Interviewer: The target is a bacterial ABM domain-containing protein, with this sequence: MEVFCVTVEYEGVRPSDNYTSFTLWATLEGARRALKQERKDILKKPGWSEDTIEADEDDRFSATIDEYYSESYNVTISKEPVHE

The starting binder is a nanobody, numbered sequentially along its chain: QVQLVESGGGLVQAGGSLRLSCAVSGRTSSIALMGWFRQAPGKEREFVATIVTFIGKTLYADSVKGRFTISRDTAKNMVFLQMNSLKIEDTALYYCAVAERALGIPLNGPESYDYWGQGTQVTVSS

Predicted starting complex, target first:
Amino acid sequence: MEVFCVTVEYEGVRPSDNYTSFTLWATLEGARRALKQERKDILKKPGWSEDTIEADEDDRFSATIDEYYSESYNVTISKEPVHE
Amino acid sequence: QVQLVESGGGLVQAGGSLRLSCAVSGRTSSIALMGWFRQAPGKEREFVATIVTFIGKTLYADSVKGRFTISRDTAKNMVFLQMNSLKIEDTALYYCAVAERALGIPLNGPESYDYWGQGTQVTVSS
Repeated sequence: MEVFCVTVEYEGVRPSDNYTSFTLWATLEGARRALKQERKDILKKPGWSEDTIEADEDDRFSATIDEYYSESYNVTISKEPVHE
Repeated sequence: QVQLVESGGGLVQAGGSLRLSCAVSGRTSSIALMGWFRQAPGKEREFVATIVTFIGKTLYADSVKGRFTISRDTAKNMVFLQMNSLKIEDTALYYCAVAERALGIPLNGPESYDYWGQGTQVTVSS
């Protein structure tokens, strides 16, 4: 069985605003759909737009706002080893 | 129809260690996630660690990485949290939680977990 993990990482202006989210998917296609949904949701947030994108790939999305302080989103897909 | 009972909490000095246990009973064959959360007074419930049963993957909150270790005893349906190098900010009520699903849900989200214990208090003193 192959399992894919979608990791969403947000680094905010204050460390207390940082978060990480993990989801598991049975197929790469499912994980890519989840990443696309995260991309869509992030770009709807105030201050985030196509201009803030730094990486926009099938298995990796990142965006950064760097005016006075840095804020970033990183969304990645990783394949998880199956031990049984 | 799953019951969880936590144990092993107590008072410990900063820098010390504690081991939490959670006994899981009832319909345990479909459990896909076993994890620990904690809640300090006036704060939201916070993810600590989880293990994905069918792949053995462990995940930790950044604040506990390198200090806490989650493990399980499959034969006895138990999950453990070894807590080392304890800090005052680790003071909280610690909850064991399990879920019947692990796919398509946030593994570190409390809303992803179906069954919860009543919690065991951990108090770290200076």

Designer: All structures and effects here are model predictions, untested by experiment.

Interviewer: What happens when the binder's Val52, in CDR2, goes to Phe?

Designer: Val52 to Phe is predicted to impair binding. Valine rests against target Leu24, whereas the Phe variant cannot be placed reliably. The ring may be too bulky.

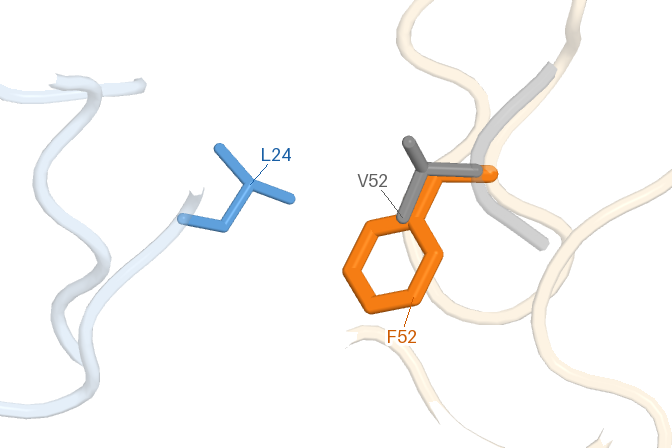
Val52 to Phe, overlaid on the parent's pose near target Leu24, with the old side chain gray, the new one orange and target residues blue. Each close-up shows one of several predicted models, with close polar atoms joined by dashes; the text follows the consensus of the predictions, so the two can differ.

Interviewer: And Val52 to Trp?

Designer: That is computed to be unfavorable too. No dependable binding arrangement replaces valine's contact with target Leu24, again suggesting limited room. Val52 stays.

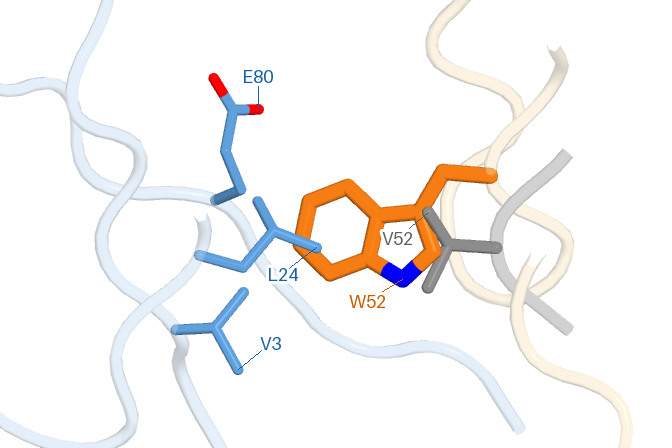
Val52 to Trp, with target Val3, Leu24 and Glu80.

Interviewer: What about Gly56 to Asp, also in CDR2?

Designer: This mutation is predicted to improve binding. Glycine has no lasting target contact, while aspartate touches target His83 and makes a hydrogen bond to it involving the backbone. Binder Phe54 trades target Met1 for Val82, and binder Lys57 reaches target Cys5, so the benefit may come from the whole loop settling differently. This variant becomes the parent.

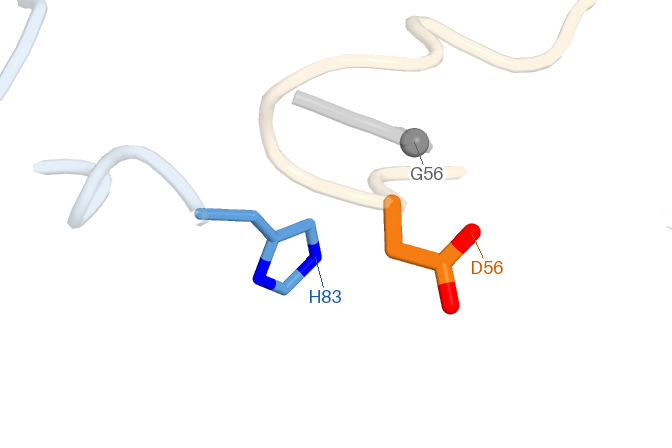
Gly56 to Asp, with target His83.

Interviewer: How does Pro106 to Ala fare in CDR3?

Designer: Predicted binding is essentially unchanged. Either residue only grazes target Phe22 and Thr23, so the proline ring seems to contribute little here. The parent keeps Pro106.

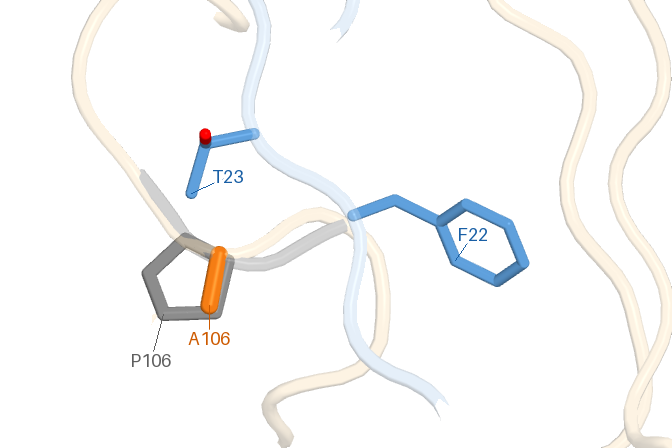
Pro106 to Ala, with target Phe22 and Thr23.

Interviewer: And Leu103 to Gly, in the same loop?

Designer: It is computed to be unfavorable. Leucine lies against target Leu24, which glycine hardly reaches, and binder Asp56 loses its bond to target His83. Removing the side chain probably costs hydrophobic contact and loosens the loop.

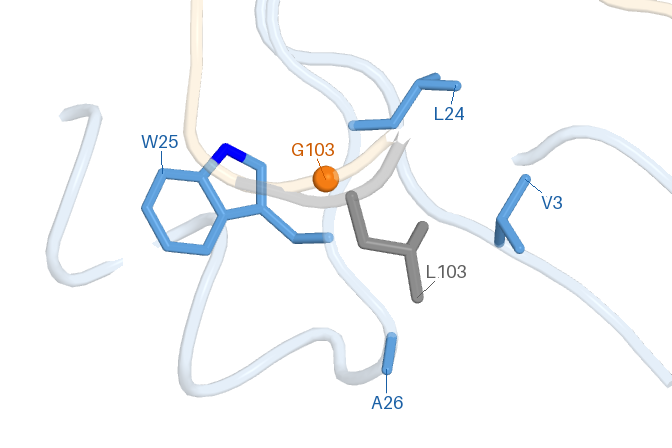
Leu103 to Gly, with target Val3, Leu24, Trp25 and Ala26.

Interviewer: What does Ile55 to Lys do in CDR2?

Designer: It is predicted to impair binding severely. Isoleucine nestles against target Val3, Glu80 and Val82, with a backbone hydrogen bond to His83. The lysine variant has no reliable placement. Despite the nearby glutamate, this partly nonpolar site seems ill suited to a charge.

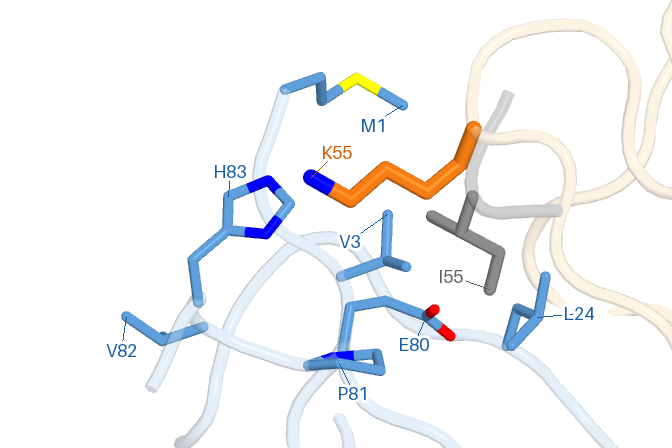
Ile55 to Lys, with target residues including Val3, Glu80, Val82 and His83.

Interviewer: What about Ile55 to Tyr?

Designer: The computed effect is unfavorable. Tyrosine still meets target Glu80 and Val82 but loses Val3, and binder positions 54, 55 and 56 all lose their hydrogen bonds to target His83. The larger ring may push the loop out of position.

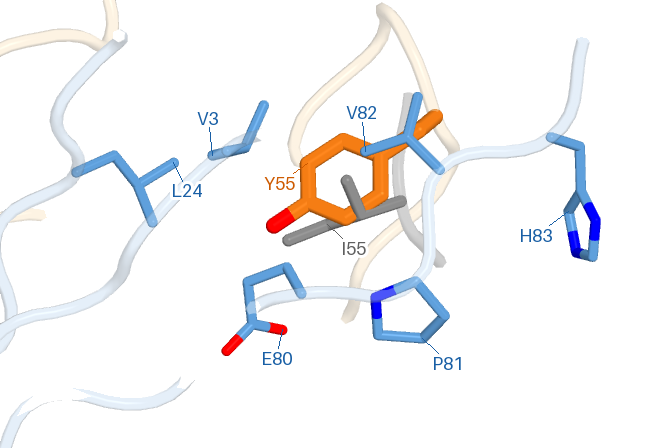
Ile55 to Tyr, with target residues including Val3, Glu80, Val82 and His83.

Interviewer: And Gly104 to Ser, in CDR3?

Designer: That is predicted to be neutral. Serine preserves the main-chain hydrogen bond with target Leu24 and adds contact with Trp25, without evident benefit. The parent retains glycine.

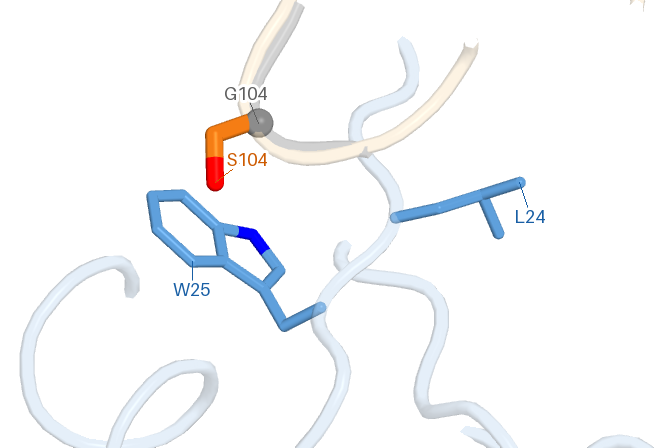
Gly104 to Ser, with target Leu24 and Trp25.

Interviewer: How does Phe54 to Lys turn out in CDR2?

Designer: The mutation is predicted to impair binding. Phenylalanine covers target Val3 and Val82, and its backbone bonds to that of His83. Lysine merely brushes target Val82, His83 and Glu84, while binder Asp56 and Lys57 also lose contacts. The ring probably anchors this loop on the nonpolar valines.

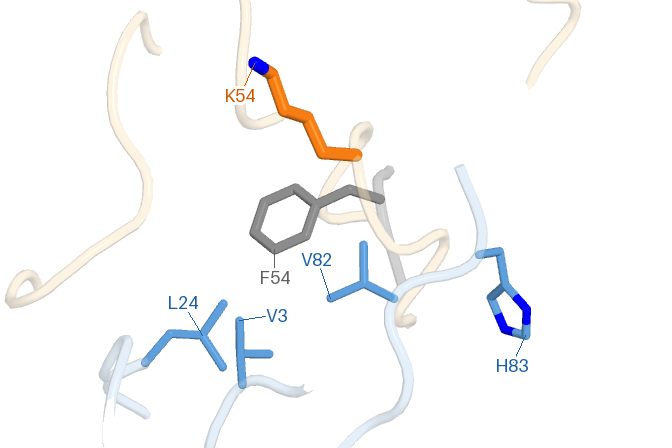
Phe54 to Lys, with target Val3, Leu24, Val82 and His83.

Interviewer: What about Ile55 to Phe?

Designer: It is computed to be strongly unfavorable. Isoleucine's fit against target Val3, Glu80 and Val82 gives way to an uncertain placement of the binder. Phenylalanine is also hydrophobic, so shape appears to matter as well.

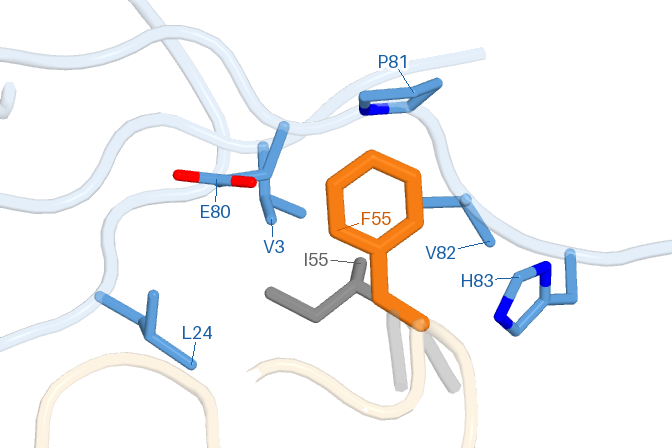
Ile55 to Phe, overlaid on the parent's pose near target Val3, Glu80, Val82 and His83.

Interviewer: And Lys57 to Arg, further along CDR2?

Designer: Predicted binding stays about level. Both form a salt bridge with target Glu80. Arginine exchanges contact with target Cys5 for Phe22 and a hydrogen bond to Ser78, while binder Asp62 loses a bond to target Thr20. Either positive side chain seems to serve, and lysine stays.

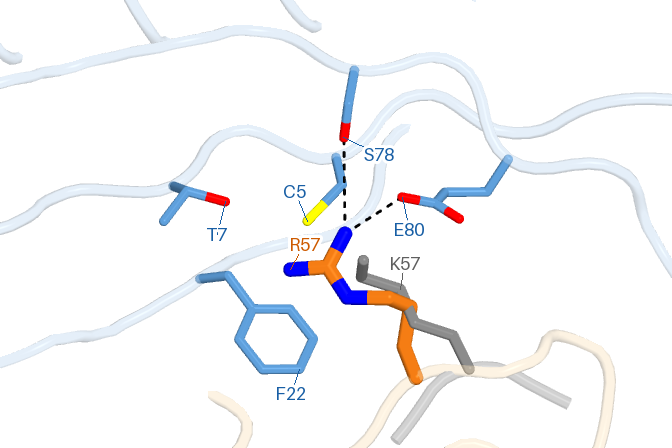
Lys57 to Arg, with target residues including Cys5, Phe22, Ser78 and Glu80.

Interviewer: What happens with Leu107 to Ala, in CDR3?

Designer: It is predicted to improve binding. Alanine gives up leucine's contact with target Leu24 but still touches Phe22 and hydrogen-bonds to it, backbone to backbone. Binder Phe54 now reaches target Leu24, and binder Leu59 gains target Thr20 and Ser21, although binder Asp56 lets go of target His83. The smaller side chain may let its neighbors sit closer. Ala107 joins Asp56 in the parent.

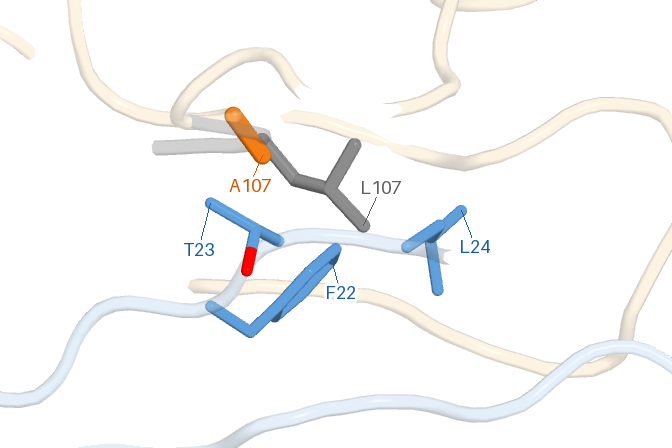
Leu107 to Ala, with target Phe22, Thr23 and Leu24.

Interviewer: And Gly104 to Pro?

Designer: The computed effect is favorable. Proline has no amide hydrogen to donate, and it drops glycine's backbone bond with target Leu24, leaning on Trp25 instead. Binder Ile105 takes over that bond and also touches Leu24, while binder Leu103 reaches target Ala26. Proline may hold the loop in a better alignment along this target strand. It is carried forward.

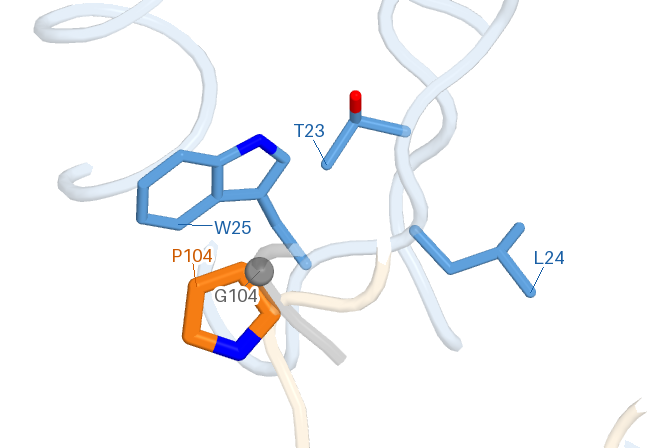
Gly104 to Pro, with target Thr23, Leu24 and Trp25.

Interviewer: What does Ile55 to Tyr do in this parent?

Designer: Here it is predicted to impair binding greatly. Tyrosine hydrogen-bonds to target Glu80 and touches Pro81, but abandons Val3 and Val82. Binder Phe54 and Ile105 also lose side-chain contact with target Leu24. The new polar bond apparently cannot repay the lost hydrophobic fit.

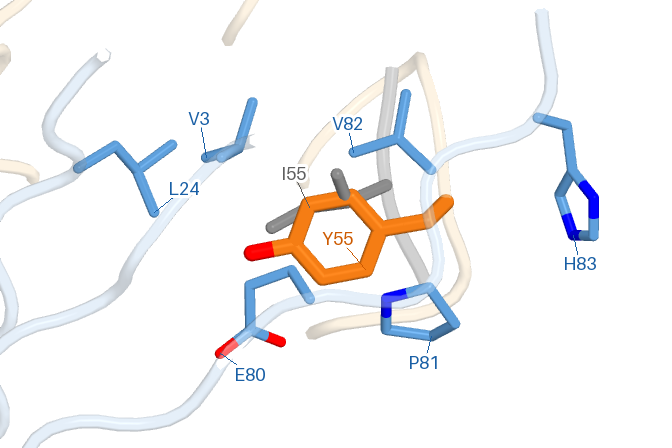
Ile55 to Tyr, with target residues including Val3, Glu80, Pro81 and Val82.

Interviewer: How about Leu103 to Arg?

Designer: That is computed to be highly unfavorable. Leucine sits against target Leu24 and Ala26, but with arginine the complex cannot be modelled with confidence. Together with the glycine variant, this suggests a need for nonpolar bulk.

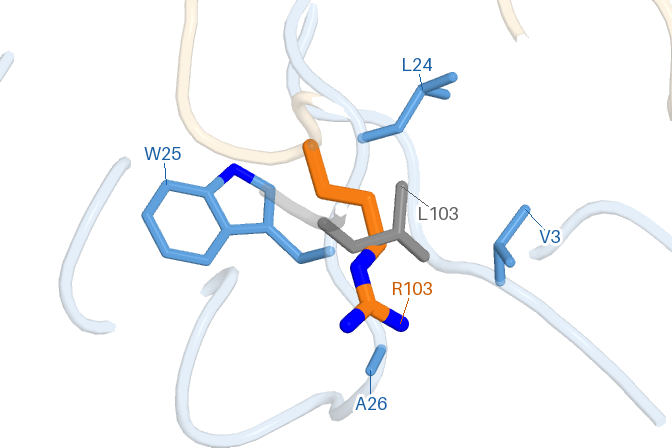
Leu103 to Arg, with target Val3, Leu24, Trp25 and Ala26.

Interviewer: And Phe54 to Asn?

Designer: It is predicted to impair binding sharply. Phenylalanine now spans target Val3, Leu24 and Val82 and bonds to the His83 backbone, whereas asparagine only skims Met1. Other contacts rearrange, with binder Val52 and Lys57 leaving target Phe22. Like lysine, this polar residue seems unable to replace the ring's hydrophobic surface.

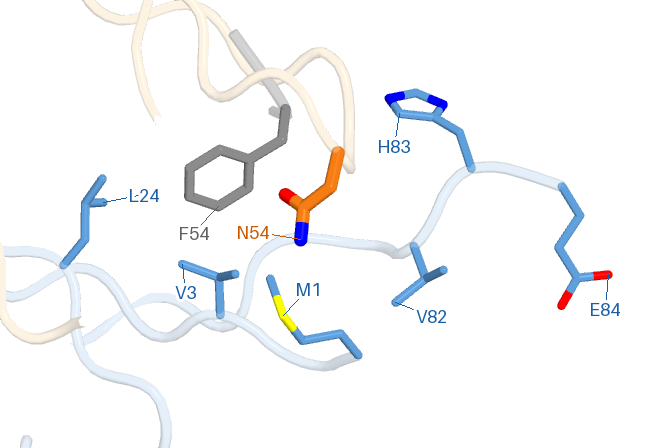
Phe54 to Asn, with target residues including Met1, Val3, Leu24, Val82 and His83.

Interviewer: What about Pro104 to Gln?

Designer: The mutation is computed to be unfavorable. Glutamine still touches target Trp25, but reclaims the backbone bond with Leu24. Binder Ile105 loses its hold on that residue, and binder Leu103 leaves target Ala26. Since serine also reaches Trp25 without benefit, proline's advantage probably lies in shaping the backbone.

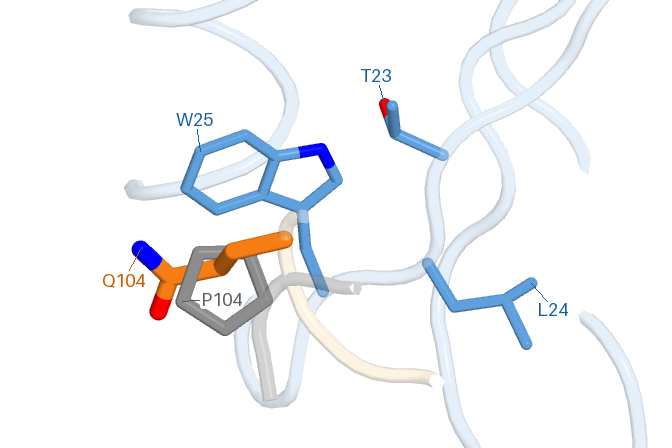
Pro104 to Gln, with target Thr23, Leu24 and Trp25.

Interviewer: Which design comes out best overall?

Designer: The one combining Gly56 to Asp, Leu107 to Ala and Gly104 to Pro. It is predicted to bind far better than the starting nanobody, with moderate confidence in the modelled interface. Its sequence is: QVQLVESGGGLVQAGGSLRLSCAVSGRTSSIALMGWFRQAPGKEREFVATIVTFIDKTLYADSVKGRFTISRDTAKNMVFLQMNSLKIEDTALYYCAVAERALPIPANGPESYDYWGQGTQVTVSS

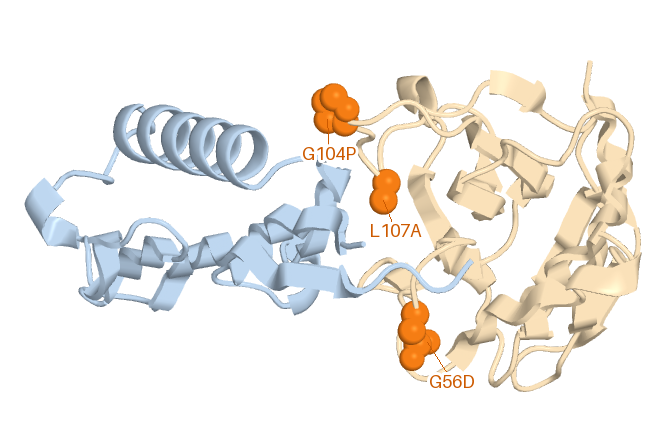
The final complex, with the target pale blue, the binder pale orange and the side chains that differ from the start as orange spheres.

Interviewer: So what does this target want from a binder?

Designer: The predictions favor a CDR3 that follows the target strand, with binder Ile105, Ala107 and Asn108 hydrogen-bonding to the backbone of target Leu24, Phe22 and Thr20, respectively. That arrangement does best with a rigid proline at binder position 104, a small residue at 107 and a hydrophobic leucine at 103.

In CDR2, they favor a compact Val52, an aromatic Phe54 and a branched Ile55, which together cover target Val3, Phe22, Leu24 and Val82. A positive side chain at binder position 57 pairs with target Glu80. Aspartate is preferred to glycine at 56, although its contact with target His83 does not persist.

On the binder, they argue against aromatic rings at 52 or 55, lysine at 54 or 55, asparagine at 54, glycine or arginine at 103, and replacing Pro104 with glutamine.